# Side-chain replacements in a minibinder for a PAC domain-containing protein

The target is a PAC domain-containing protein from the Bacteroidota/Chlorobiota group.

Target sequence: MKIEISNGELVDKWTIVTIKLERIEDDAALENIRRESNLLTEGIQHLKVSNDLIGKLLEINIALWDVEDTLREMEGKQEFGEEFINTARSVYLLNDDRARIKKEINEQTNSLLVEEKSYKEYEVK

Starting binder: SAEEIIDKILDLRDEIIKLAGDNSVILFILKQIFQRVKKQADKRSDPRAEKKLEILLAEAEALLKRAKKMAKEEKKQ

Modelled complex:
Amino acid sequence: MKIEISNGELVDKWTIVTIKLERIEDDAALENIRRESNLLTEGIQHLKVSNDLIGKLLEINIALWDVEDTLREMEGKQEFGEEFINTARSVYLLNDDRARIKKEINEQTNSLLVEEKSYKEYEVK
Amino acid sequence: SAEEIIDKILDLRDEIIKLAGDNSVILFILKQIFQRVKKQADKRSDPRAEKKLEILLAEAEALLKRAKKMAKEEKKQ
Repeated sequence: MKIEISNGELVDKWTIVTIKLERIEDDAALENIRRESNLLTEGIQHLKVSNDLIGKLLEINIALWDVEDTLREMEGKQEFGEEFINTARSVYLLNDDRARIKKEINEQTNSLLVEEKSYKEYEVK
Repeated sequence: SAEEIIDKILDLRDEIIKLAGDNSVILFILKQIFQRVKKQADKRSDPRAEKKLEILLAEAEALLKRAKKMAKEEKKQ
């Protein structure tokens, strides 16, 4: 059985892998990430997706990565004040933007599957 | 050496740009590779930089192969 995902979801995963390639230092993890990157690239390489939409999705995912790092730092220092709350609330806004861009990618590339569900908030450990 | 590896990557960049045309996926990957090359070039006294540059060279070679394949597919239309 083969499960298909939308073009927007493919490009989304691809931008996340791009961030990992830039930021992760562990050589063993990087080898696995490069393998995933190659597979995702094969899935999207013929899509007529604009640089603008790719760039916007990358920016959103970078912001989400940075928000998660910021929340982890505050958790480690046990700083749960107004800045923590505002940072955590930004996750909803960023995920709404992420979903909107993925939908635009689906529309631009005539995707067979379209993501219709709202996203859950990222949990802080 | 790190300098020799960087020179090879620069040669591949020029060829990839020619083959990519306006393919946004190929050009995006190339941009990301070169951002990482610049980071390692700034640290080239670090012995780990040469290993990372070798990996980036392999990534650039794979991208060139991809660009060649896609350019060939366009000509068949």

All structures and binding effects here are computed predictions, not measurements.

## Step 1: A62D

Q: Binder A62, in helix 3, has no steady target contact. What's the verdict on A62D?

A: Neutral, with predicted binding unchanged. The aspartate only grazes target N38, probably too lightly to matter.

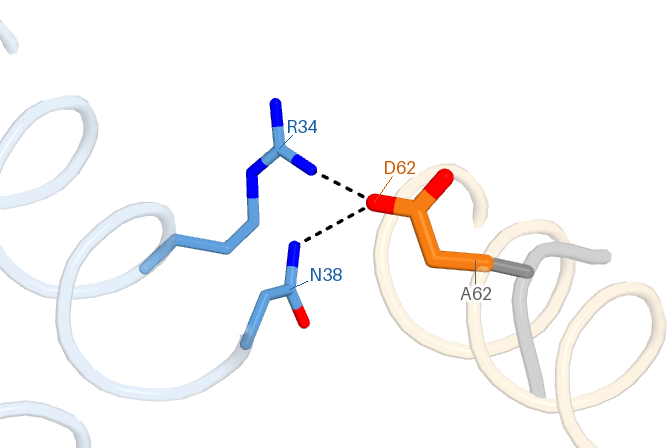
A62D near target R34 and N38, with the old side chain gray, the new one orange and target residues blue. These views use one predicted model apiece and draw its polar contacts as dashes; some don't hold up in repeat predictions, and the text doesn't count them.

## Step 2: V25F and R36A

Q: In binder helix 2, V25 packs against target W14, I44 and Q45, and R36 against target E22. What happens to binding with V25F and R36A?

A: It likely stays put. F25 also reaches target T41 and I54, but A36 loses contact, and binder N23 and S24 lose their hydrogen bonds to the target backbone. Gains and losses may cancel.

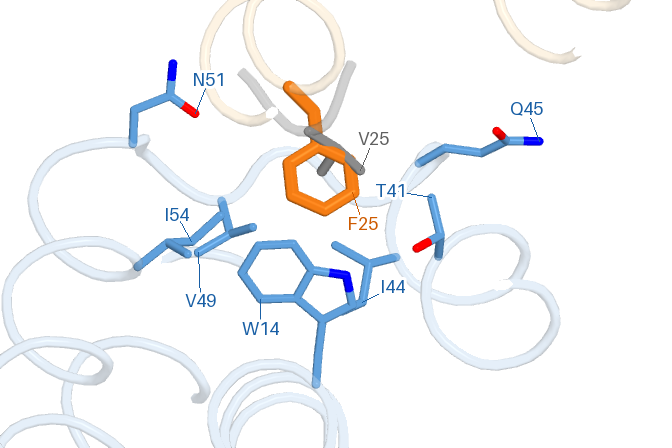
V25F with target W14, T41, I44, Q45 and I54.

## Step 3: K52L, R66K and E73T

Q: In binder helix 3, K52 forms a salt bridge with target E25, R66 contacts target T41 and Q45, and E73 hydrogen-bonds to target H46. Keep, cut or indifferent on K52L, R66K and E73T together?

A: Cut; predicted binding is far worse. No reliable binding arrangement emerges. Disturbing several polar contacts at once may be responsible, but no single replacement can be blamed.

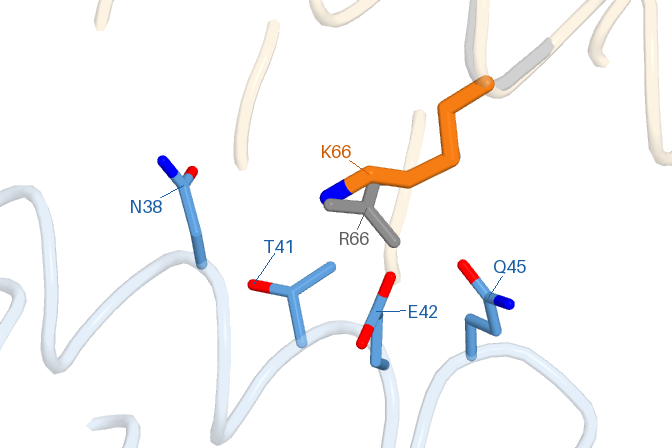
R66K laid onto the earlier design's pose, near target T41, E42 and Q45.

## Step 4: S24L and F28N

Q: In binder helix 2, S24 hydrogen-bonds to the backbone of target V49, and F28 rests on target W14, I54 and L58. Does the S24L/F28N variant bind better or worse than the current lead?

A: Worse; predicted binding drops. The binder shifts, L24 meets target N51 and I54, and N28 retains only target W14. Asparagine probably covers this hydrophobic patch poorly, though S24L may share the blame.

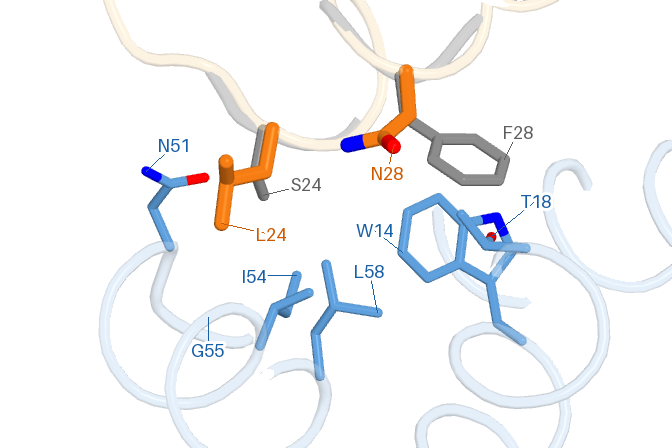
F28N and S24L near target W14, N51, I54 and L58, with the old binder laid onto the new pose.

## Step 5: E73D

Q: Binder E73, late in helix 3, hydrogen-bonds to target H46. What's the verdict on E73D?

A: Neutral in the prediction. The shorter aspartate loses contact, suggesting that this bond contributes little.

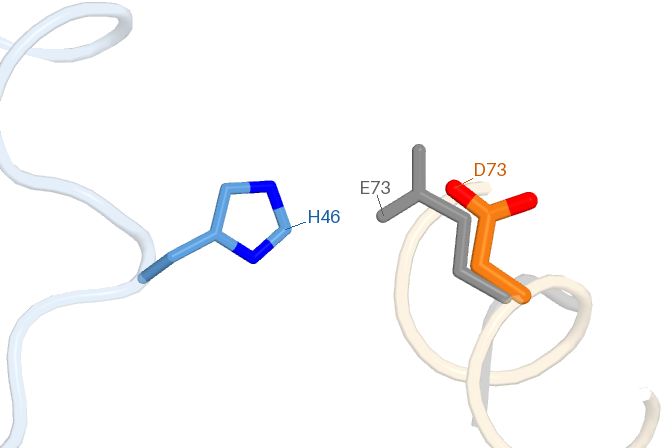
E73D beside target H46.

## Step 6: Q32N

Q: Binder Q32, in helix 2, packs against target T18. What happens to binding with Q32N?

A: It likely holds steady. N32 merely brushes target T18 and L58, so close packing here seems dispensable.

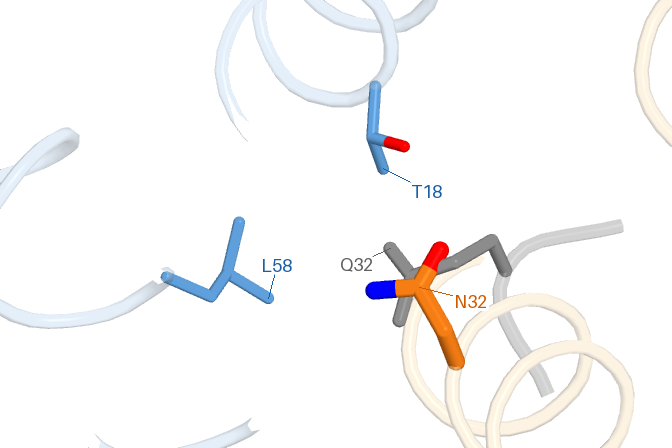
Q32N with target T18 and L58.

## Step 7: K39R

Q: Binder K39, in helix 2, just grazes target E22. Keep, cut or indifferent on K39R?

A: Indifferent; predicted binding is flat. R39 forms a salt bridge with target E22, but water may compete well for these charges. The starting binder remains the current lead.

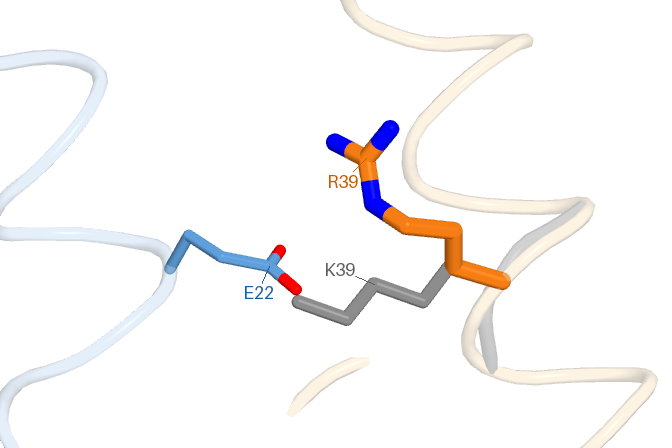
K39R beside target E22, with the old binder laid onto the new pose.

## Step 8: N23S, I26L and A62D

Q: Binder N23, in a loop, hydrogen-bonds to the backbone of target Q45. Binder I26 (helix 2) and A62 (helix 3) lack steady contacts. Do N23S, I26L and A62D together bind better or worse?

A: Better; predicted binding improves, and this becomes the current lead. S23 and L26 lightly touch target Q45, while D62 forms a salt bridge with target R34 and a hydrogen bond with target N38. Since A62D alone is neutral, its companions may help seat the aspartate, but the credit belongs to the set.

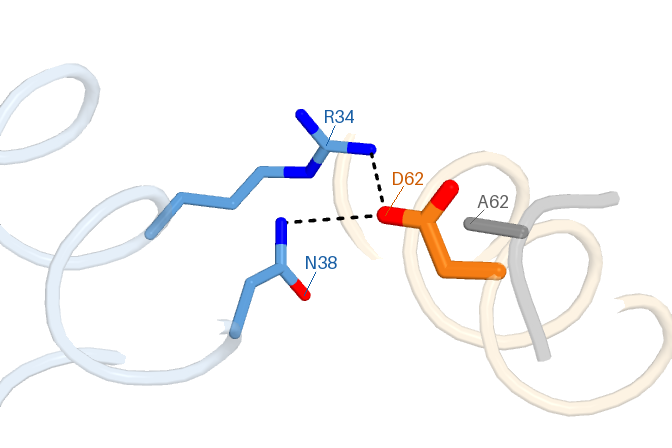
A62D with target R34 and N38.

## Step 9: I29A

Q: Binder I29, in helix 2, packs against target W14. What's the verdict on I29A?

A: Favourable: computed binding improves, and A29 is carried forward. Alanine still touches target W14, while binder L26, Q32 and R36 settle onto target Q45, T18 and L21, respectively. Some polar contacts lapse, but less bulk may let the helix sit more comfortably.

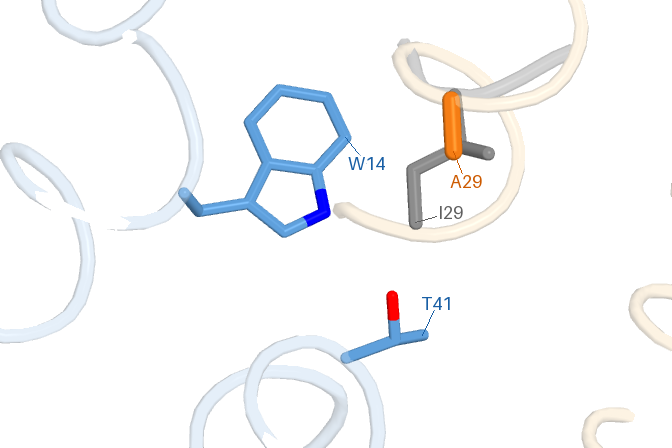
I29A with target W14 and T41.

## Step 10: I55F

Q: Binder I55, in helix 3, leans on target R34. What happens to binding with I55F?

A: It likely goes up, and F55 joins the current lead. The ring packs against target L21 and L30 as well as R34, plausibly covering hydrophobic surface beyond isoleucine's reach. Binder S23 and S24 also gain hydrogen bonds to the target backbone.

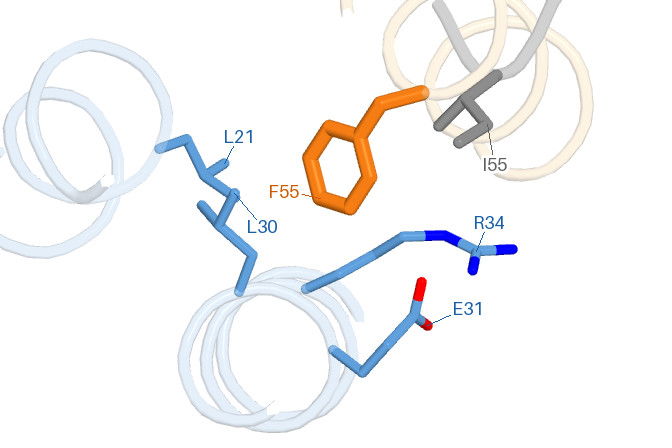
I55F with target L21, L30, E31 and R34.

## Step 11: M70Y

Q: Binder M70, in helix 3, lies against target loop residues Q45 and H46. Keep, cut or indifferent on M70Y?

A: Indifferent; modelled binding is level. Y70 keeps only target Q45. New salt bridges, from binder D22 to target K48 and binder K69 to target E42, bring no evident net benefit.

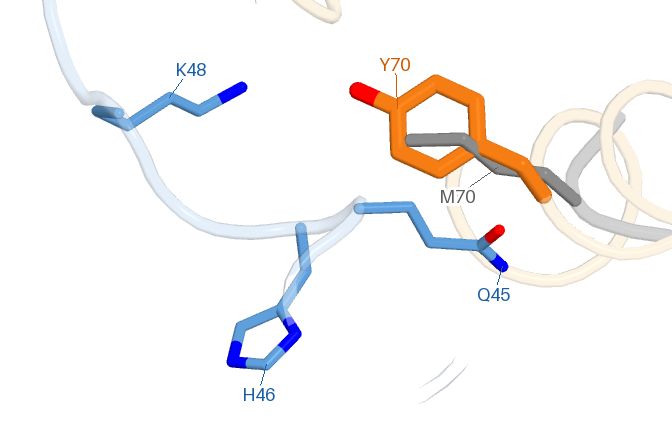
M70Y with target Q45, H46 and K48.

## Step 12: V37A and M70Y

Q: Binder V37, in helix 2, has no steady target contact, while M70 touches target Q45 and H46. Does V37A/M70Y bind better or worse than the current lead?

A: Neither; the prediction is about the same. A37 makes no steady contact either, and Y70 covers the same residues as methionine, so the interface seems largely preserved.

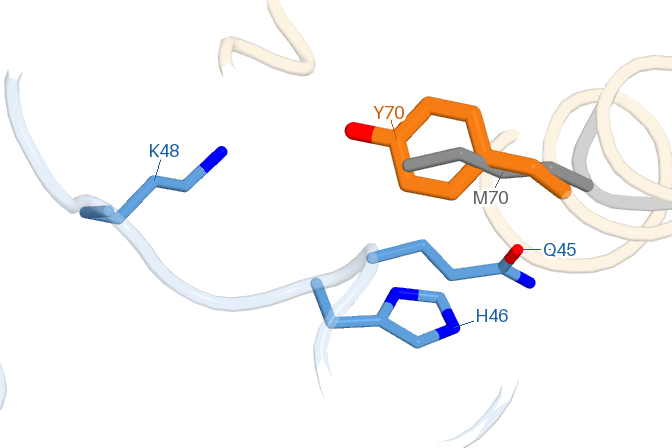
M70Y beside target Q45, H46 and K48.

## Step 13: K39M and F55W

Q: Binder K39 now forms a salt bridge with target E22, and F55 packs against target L21, L30 and R34. What's the verdict on K39M with F55W?

A: Unfavourable, with weaker predicted binding. Uncharged M39 cannot keep the bridge. W55 leaves target L21, adding contacts with acidic target D27 and E31. Either the lost charge or the bulkier ring could explain the drop.

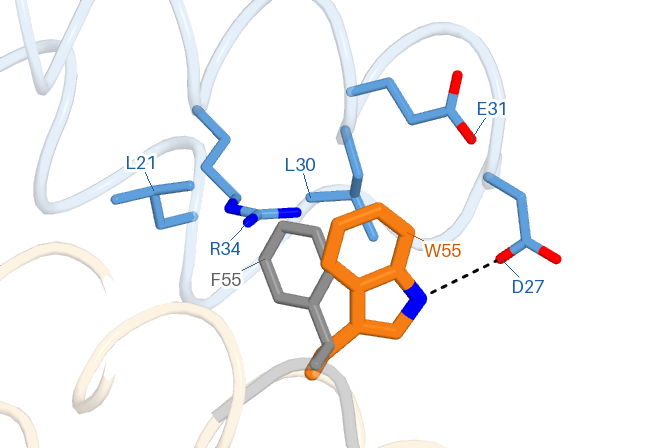
F55W with target L21, D27, L30, E31 and R34.

## Step 14: I33K

Q: Binder I33, in helix 2, has no steady target contact. What happens to binding with I33K?

A: It likely falls sharply. K33 pushes against target T18 and L21 and hydrogen-bonds to target S37. The binder shifts, losing the bonds from its S23 and S24 to the target backbone. A partly buried charge probably disrupts the fit, and isoleucine may also support the binder's fold.

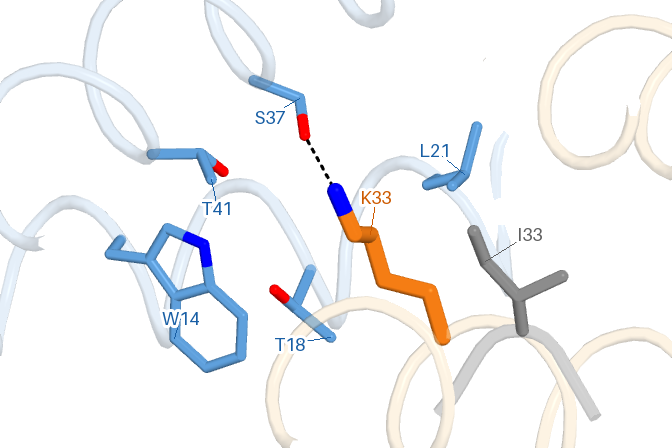
I33K with target W14, T18, L21, S37 and T41.

## Step 15: E73D

Q: In the current lead, binder E73 only skims target Q45 and H46. Keep, cut or indifferent on E73D?

A: Indifferent; expected binding is flat. D73 falls out of contact, again suggesting a peripheral position.

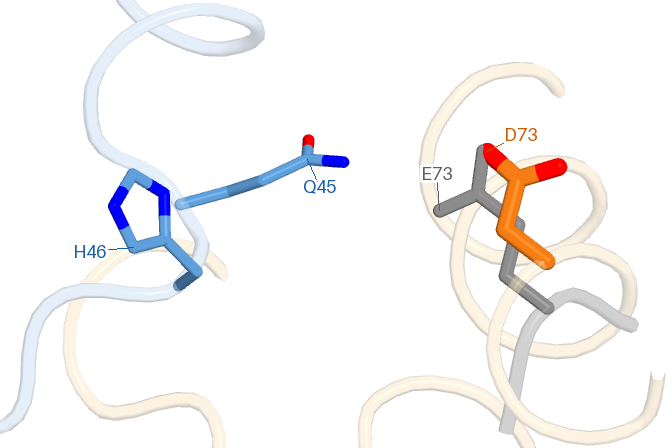
E73D with target Q45 and H46.

## Step 16: R66I and M70Y

Q: In binder helix 3, R66 packs against target T41, E42 and Q45, with a salt bridge to E42 and a hydrogen bond to Q45. Binder M70 touches target Q45 and H46. Does R66I/M70Y bind better or worse?

A: Better by prediction, and both replacements stay. I66 packs against target N38, T41 and E42, Y70 rests on target Q45, and binder K69 takes over the bridge to E42. M70Y alone is neutral, which points to R66I, at least alongside tyrosine. A compact side chain may fit this target helix more snugly.

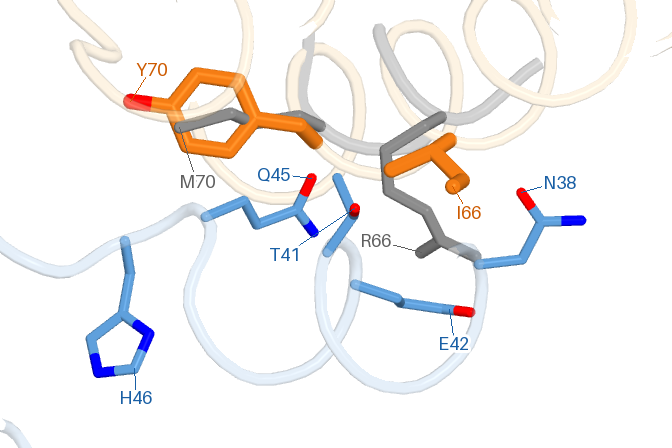
R66I and M70Y with target N38, T41, E42, Q45 and H46.

## What this target wants

The best design carries N23S, I26L, I29A, I55F, A62D, R66I and M70Y. It is predicted to bind far better than the start, with a confidently modelled interface.

Final binder: SAEEIIDKILDLRDEIIKLAGDSSVLLFALKQIFQRVKKQADKRSDPRAEKKLEFLLAEAEDLLKIAKKYAKEEKKQ

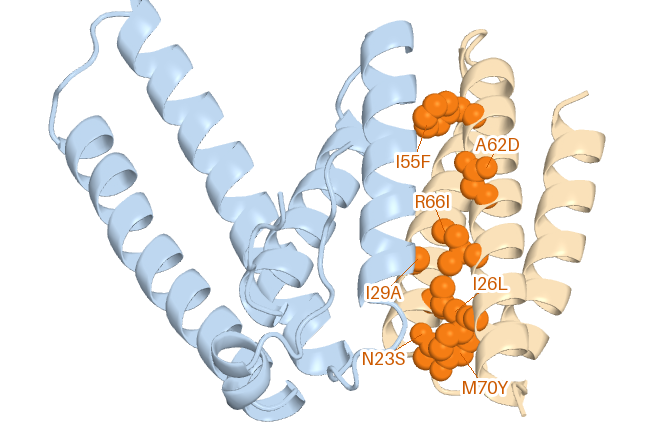
The final complex, with the target pale blue, the binder pale orange and side chains that differ from the start as orange spheres.

In binder helix 2, the predictions favor hydrophobic V25 and F28 around target W14, with a small residue at 29. Binder S23 and S24 hydrogen-bond to the target's loop backbone.

In binder helix 3, they favor phenylalanine at 55 against target L21, L30 and R34. Within the combinations tried, they also favor aspartate at 62 facing target R34 and N38, and isoleucine at 66 over target T41. Binder lysines 39, 51, 52 and 69 complement the target's acidic residues, although extra salt bridges alone promise little. Binder positions 32, 70 and 73 tolerate the replacements tried singly.

The predictions argue most clearly against lysine at binder position 33. They also disfavor S24L with F28N, K39M with F55W, and especially K52L with R66K and E73T, each judged only as a combination.